# Designing an antibody Fv against a bacterial deaminase-reductase domain protein

The target is a bacterial bifunctional deaminase-reductase C-terminal domain-containing protein from Gammaproteobacteria.

Target sequence: MFGLGKQRLSLSTKECELIDNQISEVLHNVMARLISGDFLVAGGTSVLIKKYEIDSRPLIISICDDGVVDIAGQEKNVESISSLLRKNQ

Starting Fv, numbered sequentially along each chain: VH: QVHLQQSGAELLRPGTSVKMSCKASGYTFTDYYIGWTKQRPGHGLEWIGDIDPEKGDTNYNEKFKGKATLTADKSSSTAYMQFSSLTSEDSAIYYCARRDGKSSYISVTGYWGQGTSVTVSS VL: DIILTQDELSNPVTSGESVSISCRSSKSVVNSLGFDVLNWFLQRPGQSPQLLIYLALFRLSGVSDRFSGSGSGTDFTLEISRVKAEDVGVYYCQQTLVSVRTFGGGTKLEIK

Modelled complex:
């Protein structure tokens, strides 16, 4: 199963910095490598966008300043990471 | 609320000029570029150019260089587009839109004006 | 200039079905940070364009989860599940990789 996976999460913590710290910790524990990051404004919402690499495959994480998190990448990786993020709340 | 209010419909003769406006409210006008897009019936959307209201710097689609002139007035929070030497091919709806972000970061266009209809008839 | 090509849908779509809209770019739209700077817009009849998807993949806040963007590099798809009457209009892809922005020619969605 190598198709595109996408999930949207609403984490219990709504502070963008704390969300970013939680995600970074989870990704560090699964040996993901940070490739790049940027900030953007989309429709009046500030977004932190980061690209990681896990098992030589990209994983993209979008953190909105409204606390919504989007995760996109290989379906299995997205499922695994989403599960870990829900458990660590 | 971010809002872009465009000037009213224009009926014009070939060979004349038109200047249309786009008044911004609900945000700091000079923080974002204003872009302009042409839409003719059956021809989709064609980007004309954009302007940095703070510095006055412009970028133009090559097709519209010499045809379109983009300006901005900081004191009235209003962007303008002037078309010269009008022909029937200039009959279109013209949209202004705010380009979210001015940095080297990724930018998107999230807010659009309602459009200005221009009709050029002989 | 970067040319974006969108195919036409051959027939109106039945309400409740899914549809896929394609966008193909003449050049890669991946920027130096590795992101696909391709957007999707909907223009409903009589309205100005509305942003739906940014960076090829992500829904703008408030956009229905029935919309899904996919693809990378030069080939992109917008999927619309459980099509409703409110989805009628023209869908445009747009690249913002370079200062000269370009749009695809649009894909009209109609419901039977």
């Amino acid at each position: 199963m190598f198709g595109l996976g996408k999930q949207r999460l609403s984490l219990s913590t709504k502070e963008c910095e704390l969300i970013d710290n939680q995600i970074s910790e989870v990704l560090h524990n699964v040996m993901a490598r940070l490739i790049s990051g940027d900030f953007l404004v989309a429709g009046g919402t500030s977004v932190l966008i980061k690209k990681y690499e896990i098992d030589s495959r990209p994983l993209i994480i979008s953190i909105c300043d409204d606390g919504v998190v989007d995760i996109a990448g290989q379906e299995k990786n997205v499922e695994s990471i989403s599960s870990l993020l829900r458990k660590n709340q | 609320q971010v809002h872009l209010q465009q000037s009213g419909a224009e009926l014009l003769r070939p060979g004349t000029s038109v200047k249309m406006s786009c008044k911004a409210s609900g945000y700091t006008f000079t923080d974002y570029y204003i872009g302009w897009t042409k839409q003719r019936p059956g021809h989709g959307l064609e980007w004309i150019g954009d302007i940095d209201p703070e510095k006055g710097d412009t970028n133009y689609n090559e097709k519209f260089k010499g045809k379109a002139t983009l300006t901005a007035d900081k004191s009235s929070s209003t962007a303008y587009m002037q078309f010269s030497s009008l022909t029937s091919e200039d009959s279109a709806i013209y949209y202004c839109a705010r380009r979210d972000g001015k940095s080297s970061y990724i930018s998107v266009t999230g807010y659009w004006g309602q459009g200005t209809s221009v009709t050029v008839s002989s | 200039d970067i040319i974006l090509t969108q195919d036409e849908l051959s027939n109106p779509v039945t309400s409740g079905e899914s549809v896929s809209i394609s966008c193909r770019s003449s050049k890669s739209v991946v920027n130096s940070l590795g992101f696909d700077v391709l957007n999707w817009f909907l223009q409903r009849p009589g309205q100005s364009p509305q942003l739906l998807i940014y960076l090829a993949l992500f829904r703008l806040s408030g956009v229905s989860d029935r919309f899904s963007g996919s693809g990378s590099g030069t080939d992109f798809t917008l999927e619309i599940s459980r099509v409703k009457a409110e989805d009628v209009g023209v869908y445009y892809c747009q690249q913002t990789l370079v200062s000269v922005r370009t749009f695809g020619g649009g894909t009209k969605l109609e419901i039977k």

All structures and binding changes here are computed predictions, and none is measured.

## Step 1: heavy Y33W, heavy S107Y and light F58L

Problem: Heavy Tyr33 and Ser107 make no steady target contact, while light Phe58 in CDR-L2 packs against target Ile49, Ile60, Ser62, Asp70 and Ala72. What happens when the first two grow and the third shrinks?

Solution: Predicted affinity falls sharply, and the starting design remains the running best. No reliable pose emerges. Leucine may underfill the phenylalanine's site, but the three swaps cannot be separated.

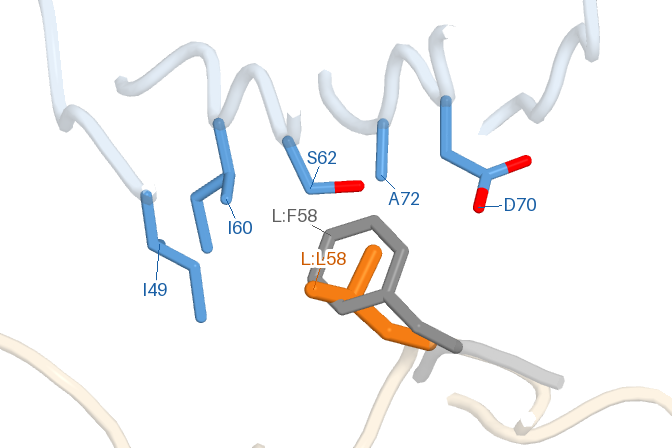
Light F58L is shown beside target Ile49, Ile60 and Ser62, with the old side chain gray, the new one orange and target residues blue. These views use one predicted model apiece and draw its polar contacts as dashes; the description keeps to bonds found in a majority of the models.

## Step 2: light G34Q and Y54M

Problem: The backbone of light Gly34 in CDR-L1 hydrogen-bonds to target Lys51. Light Tyr54, a framework residue, lies against target Leu40 and Ala42 and hydrogen-bonds to Ser62. How do glutamine and methionine fare?

Solution: The pair is predicted to be strongly deleterious and is dropped. The binding pose is uncertain. Methionine lacks tyrosine's ring and hydroxyl, and glutamine restricts the backbone more than glycine; either could matter.

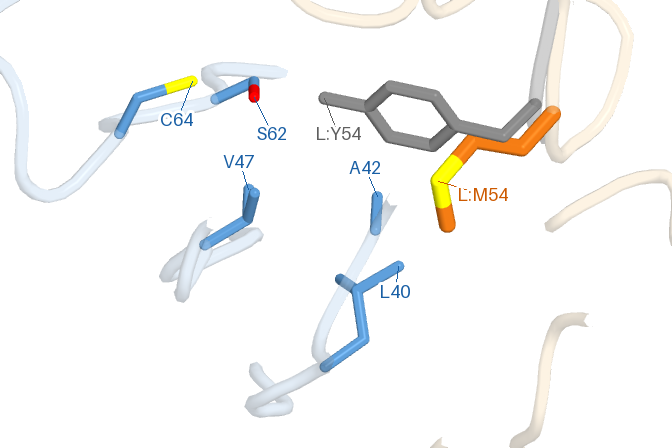
Light Y54M is shown with target Leu40, Ala42 and Ser62.

## Step 3: heavy G101S

Problem: Heavy Gly101 in CDR-H3 has no steady target contact. What does a small polar side chain do here?

Solution: The variant is predicted to bind more tightly and becomes the running best. Ser101 only grazes target Phe39, Leu40 and Val41, but nearby heavy Ser103 gains a hydrogen bond to target Asp38. The benefit may come from repositioning the loop.

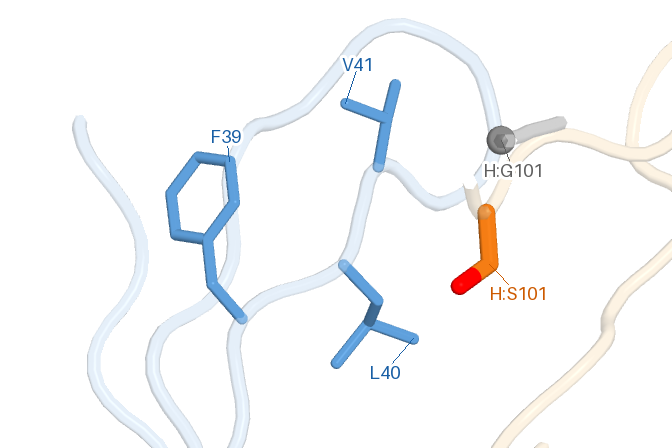
Heavy G101S is shown with target Phe39, Leu40 and Val41.

## Step 4: heavy S104P, heavy Y111G and light L60P

Problem: In CDR-H3, heavy Ser104 has no steady contact, while Tyr111 packs against target Gly43 and Gly44 and hydrogen-bonds to their backbone. Light Leu60 in CDR-L2 touches target Ala42 and Gly43. What follows from two prolines and a glycine?

Solution: Predicted affinity rises, and all three swaps join the running best. Heavy Pro104 and Gly111 make no steady contact, light Pro60 retains target Ala42, and light Leu51 now reaches it too. Heavy Asp100 loses its bond to target Gly43, and heavy Val108 leaves Ala42. These contacts do not explain the gain, though the prolines may stiffen their loops.

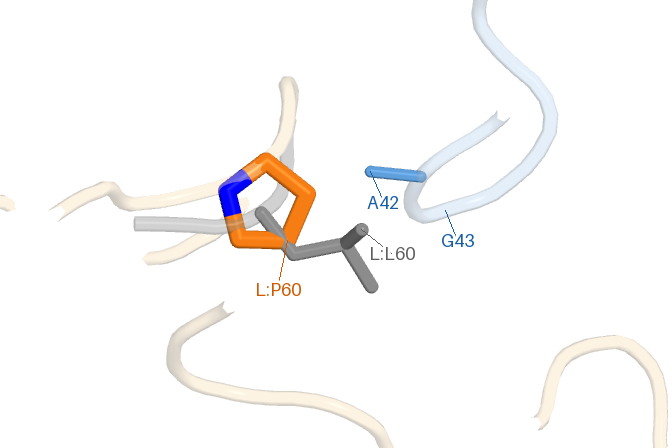
Light L60P is shown with target Ala42 and Gly43.

## Step 5: light L33F and F35Y

Problem: In CDR-L1, light Leu33 packs against target Ser36 and Asp38, its backbone bonding to Ser36. Light Phe35 rests on target Ile49, Lys50, Lys51 and Ile60. What if both grow?

Solution: This design is predicted to bind far more weakly, so neither swap stays. It has no dependable pose. The added ring or hydroxyl may crowd a close fit.

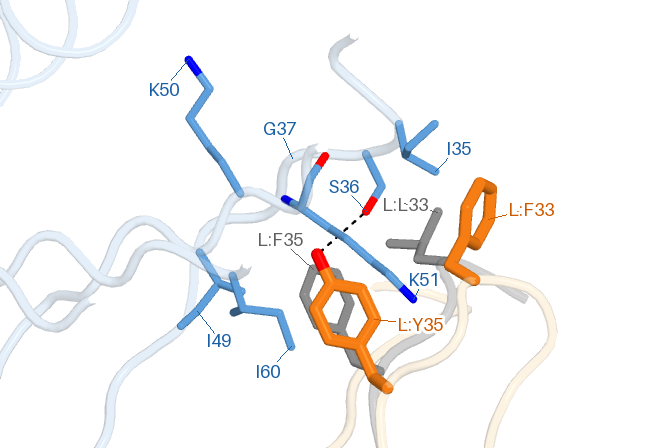
Light L33F and F35Y are shown with target Ser36, Ile49, Lys51 and Ile60.

## Step 6: heavy Y105H and light F35L

Problem: Heavy Tyr105 in CDR-H3 brushes target Asp38, and light Phe35 covers target Ile49, Lys50, Lys51 and Ile60. How do smaller residues compare?

Solution: Predicted affinity drops steeply, and the running best stands. Heavy His105 still brushes Asp38, but light Leu35 misses both lysines, and light Leu51 loses target Ala42. Reduced coverage at light 35 is a plausible cause, though this step does not isolate it.

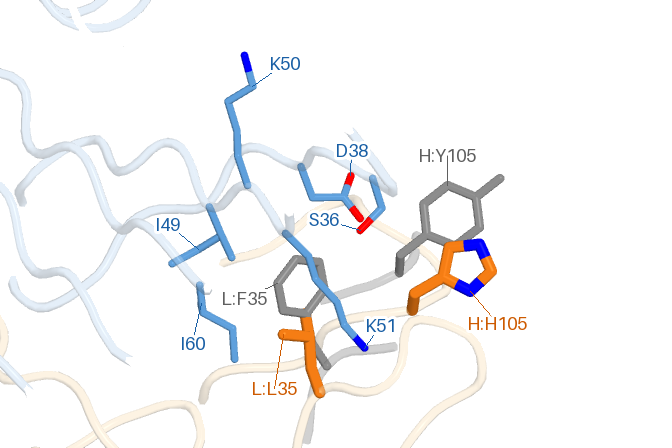
Light F35L and heavy Y105H are shown with target Asp38, Ile49, Lys50, Lys51 and Ile60.

## Step 7: light L57G and F58L

Problem: Light Leu57 in CDR-L2 bonds through its backbone to target Lys6, and light Phe58 occupies the patch around target Ile49 and Ile60. What does trimming both do?

Solution: The swaps are predicted to be highly deleterious and are discarded. No convincing pose is found. F58L again accompanies a loss, suggesting that the ring matters, but glycine could also loosen the loop.

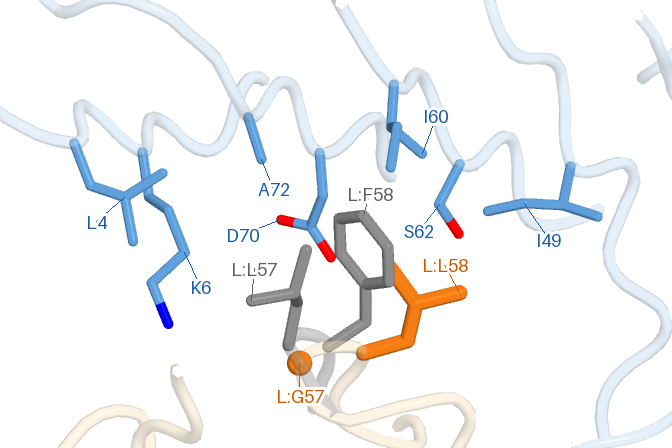
Light L57G and F58L are shown with target Lys6, Ile49 and Ile60.

## Step 8: heavy Y32V, heavy I106T and light L57F

Problem: Heavy Tyr32 in CDR-H1 grazes target Val41, heavy Ile106 in CDR-H3 packs against target Asp38 and Leu40, and light Leu57 bonds to target Lys6. Which way does this trio move predicted binding?

Solution: Predicted affinity falls a long way, and the trio is set aside. Heavy Thr106 keeps the packing and adds hydrogen bonds to Asp38. Light Phe57 lies against target Leu4 and Lys6 but lacks the backbone bond. Heavy Val32 has no steady contact, and light Pro60 leaves target Ala42. The new contacts apparently cannot offset the losses.

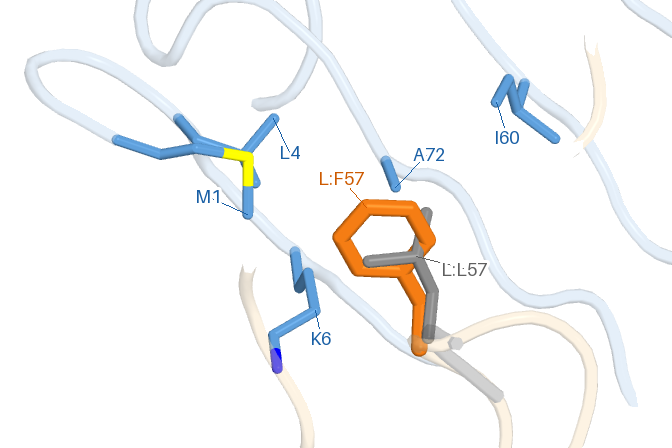
Light L57F is shown with target Leu4 and Lys6.

## Step 9: light L57K

Problem: Light Leu57 holds target Lys6 through a backbone hydrogen bond. What does a lysine do in its place?

Solution: The variant is predicted to bind much more weakly, and leucine stays. The pose is unresolved. Repulsion from Lys6 could contribute, but uncharged replacements also appear in losing designs, so leucine may help shape the loop.

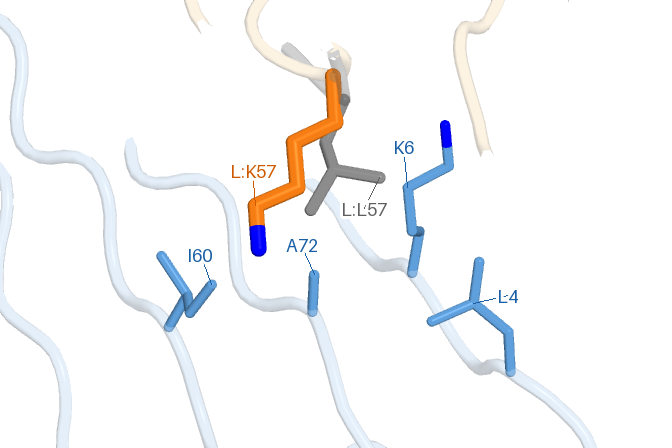
Light L57K is shown with target Leu4 and Lys6.

## Step 10: light F35W

Problem: Light Phe35 spans target Ile49, Lys50, Lys51 and Ile60. How does a larger aromatic ring perform?

Solution: Tryptophan is predicted to be strongly deleterious and is not kept. It touches the same residues, but light Leu33 loses its packing on target Asp38, and light Phe58 loses target Ala72. The bulk probably displaces its neighbors. Together with the tyrosine and leucine variants, this suggests a site sized for phenylalanine.

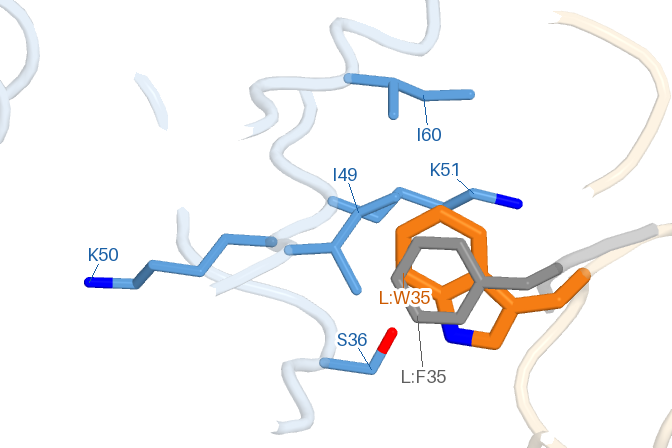
Light F35W is shown with target Ile49, Lys50, Lys51 and Ile60.

## Step 11: heavy S101G and light L97D

Problem: In the running best, neither heavy Ser101 nor light Leu97 in CDR-L3 touches the target steadily. What comes of restoring the glycine and adding an aspartate?

Solution: The pair is predicted to be beneficial, and both swaps carry forward. Heavy Gly101 skims target Leu40, light Asp97 makes no steady contact, and heavy Ile106 gains a backbone bond to target Asp38. A shift in CDR-H3 may help, but neither swap can be credited alone. Serine's earlier advantage may depend on its surroundings.

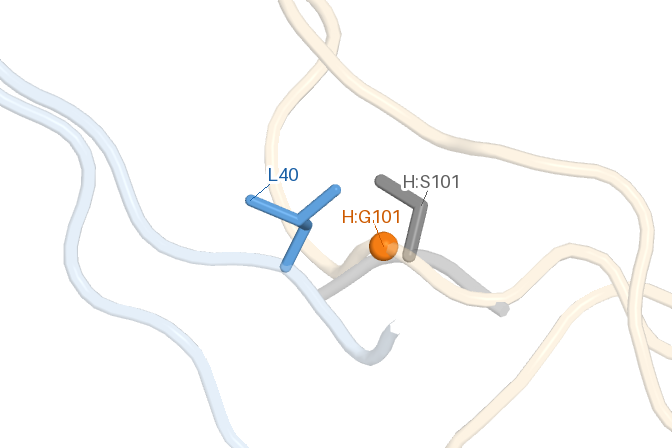
Heavy S101G is shown with target Leu40.

## Step 12: light F58R

Problem: Light Phe58 contacts target Ile49, Ile60, Ser62, Ala72 and the acidic Asp70. How does arginine suit this mixed surface?

Solution: Predicted affinity plunges, leaving the running best unchanged. No trustworthy pose results. Arginine could in principle pair with Asp70, but covering the isoleucines with a broad nonpolar ring seems to matter more.

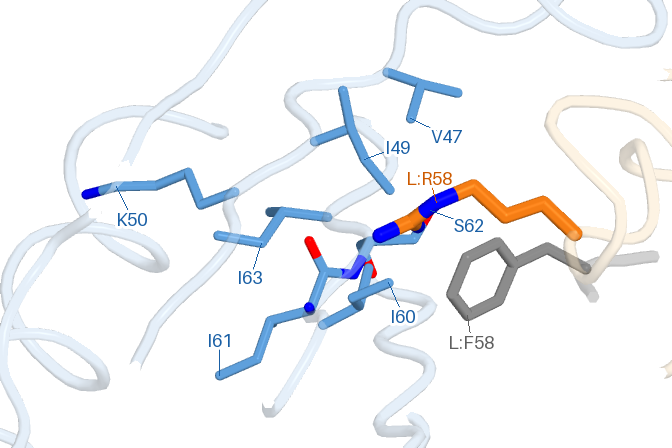
Light F58R is shown with target Ile49, Ile60 and Ser62.

## Step 13: light L33G

Problem: Light Leu33 packs against target Ser36 and Asp38 and makes a backbone bond to Ser36. What happens without its side chain?

Solution: The design is predicted to bind more weakly, though the loss is milder than the others so far, and leucine is retained. Gly33 keeps the bond but loses the packing, so the side chain probably contributes in its own right.

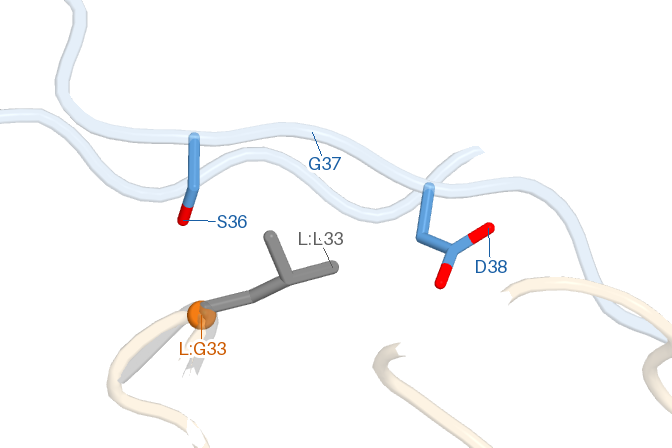
Light L33G is shown with target Ser36, Gly37 and Asp38.

## Step 14: heavy D100K and light L57N

Problem: Heavy Asp100 in CDR-H3 rests on target Val41, their backbones hydrogen-bonded. Light Leu57 bonds to target Lys6. What do a charge reversal and a polar amide bring?

Solution: A large fall in affinity is predicted, and both swaps are dropped. The pose cannot be pinned down. Both old hydrogen bonds use the backbone, so any harm may come through altered loop shape.

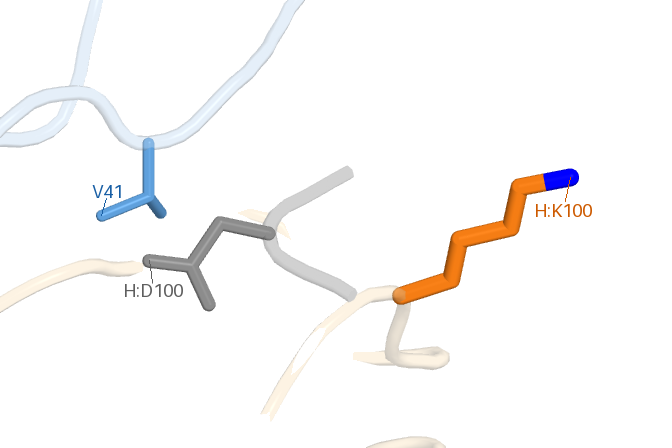
Heavy D100K is shown with target Val41.

## Step 15: heavy D100P and light G34M

Problem: Heavy Asp100 pairs backbones with target Val41, and light Gly34 bonds to target Lys51. How do nonpolar replacements fare?

Solution: The variant is predicted to bind far more weakly, and the running best holds. Heavy Pro100 packs against target Leu40 and Val41 without the backbone bond. Light Met34 keeps its bond and reaches target Ile35, and light Leu55 gains target Leu40. Proline has no backbone NH, and the lost pairing may outweigh the extra packing, though methionine could share responsibility.

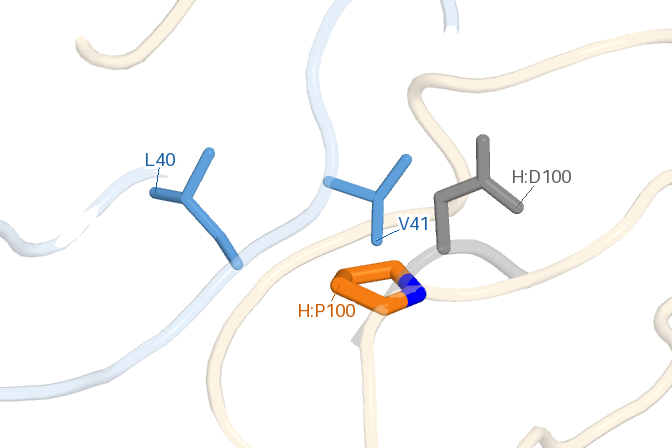
Heavy D100P is shown with target Leu40 and Val41.

## Step 16: heavy S103I and light Y54L

Problem: Heavy Ser103 hydrogen-bonds to target Asp38. Light Tyr54 packs against target Leu40, Ala42 and Val47 and bonds to Ser62. What if both become aliphatic?

Solution: The combination is predicted to be severely deleterious and is left behind. No firm pose emerges. Each swap removes a hydrogen-bonding hydroxyl, so either could explain the loss.

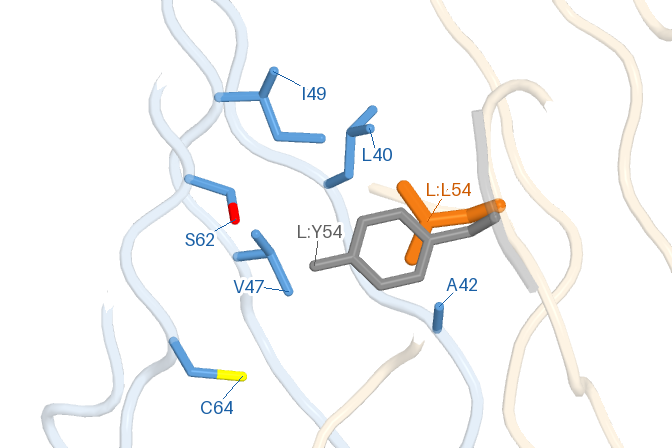
Light Y54L is shown with target Leu40, Ala42, Val47 and Ser62.

## Step 17: light Y54A

Problem: Light Tyr54 touches target Leu40, Ala42, Val47 and Ser62. What does alanine do as the only swap?

Solution: Predicted affinity falls sharply, so tyrosine remains. The pose is again uncertain. This isolates the side chain's importance, though it cannot distinguish ring packing from the hydroxyl's bond to Ser62.

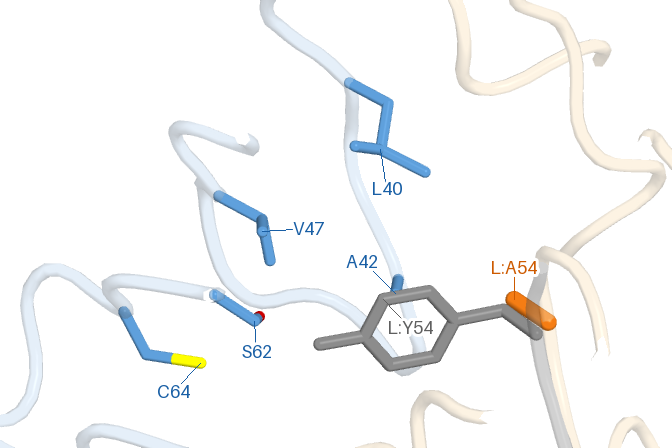
Light Y54A is shown with target Leu40, Ala42, Val47 and Ser62.

## Step 18: heavy G101R and light Y54N

Problem: Heavy Gly101 skims target Leu40, while light Tyr54 covers target Leu40, Ala42 and Val47 and bonds to Ser62. How do arginine and asparagine compare?

Solution: Much weaker binding is predicted, and neither swap is adopted. There is no reliable pose. Asparagine can hydrogen-bond but probably lacks tyrosine's reach and surface, and arginine may crowd CDR-H3.

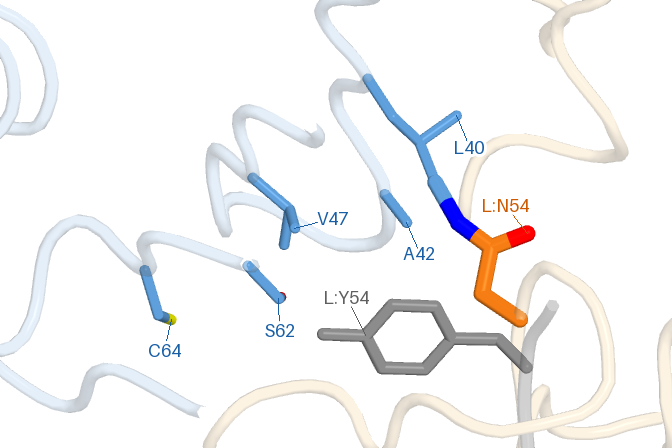
Light Y54N is shown with target Leu40, Ala42, Val47 and Ser62.

## The final design

The overall best comes from step 11 and carries heavy S104P and Y111G with light L60P and L97D. It is predicted to bind far more tightly than the start, with a confidently modelled interface.

Final sequence: VH: QVHLQQSGAELLRPGTSVKMSCKASGYTFTDYYIGWTKQRPGHGLEWIGDIDPEKGDTNYNEKFKGKATLTADKSSSTAYMQFSSLTSEDSAIYYCARRDGKSPYISVTGGWGQGTSVTVSS VL: DIILTQDELSNPVTSGESVSISCRSSKSVVNSLGFDVLNWFLQRPGQSPQLLIYLALFRPSGVSDRFSGSGSGTDFTLEISRVKAEDVGVYYCQQTDVSVRTFGGGTKLEIK

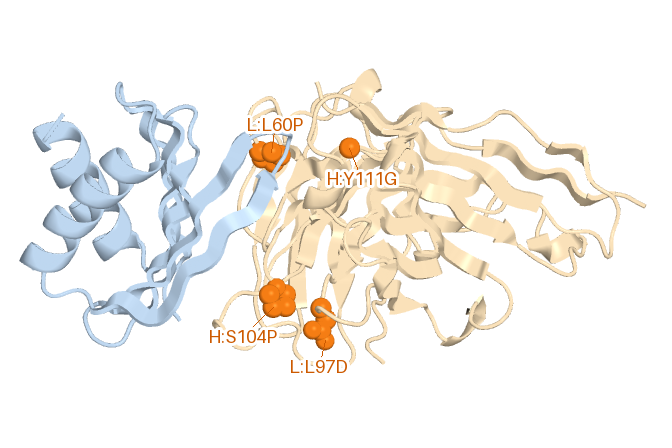
The final complex shows the target in pale blue and the binder in pale orange, with side chains that differ from the start as orange spheres.

## What this target wants

The predictions favor three light-chain aromatics on the target's strands: Phe35 over Ile49, Lys50, Lys51 and Ile60; Tyr54 over Leu40, Ala42 and Val47, bonding to Ser62; and Phe58 across Ile49, Ile60 and their neighbors. They also favor leucine at light 33, for packing, and at light 57, whose backbone bonds to target Lys6. Single swaps support all five positions.

The evidence for CDR-H3 is less direct. The favored design pairs the backbone of heavy Asp100 with target Val41, keeps heavy 101 small, and engages target Asp38 through heavy Ser103 and Ile106. The tolerated changes lie at peripheral or noncontacting positions.

The predictions argue against resizing the three aromatics, placing positive charge at light 57 or 58, and trading backbone hydrogen bonds for extra packing.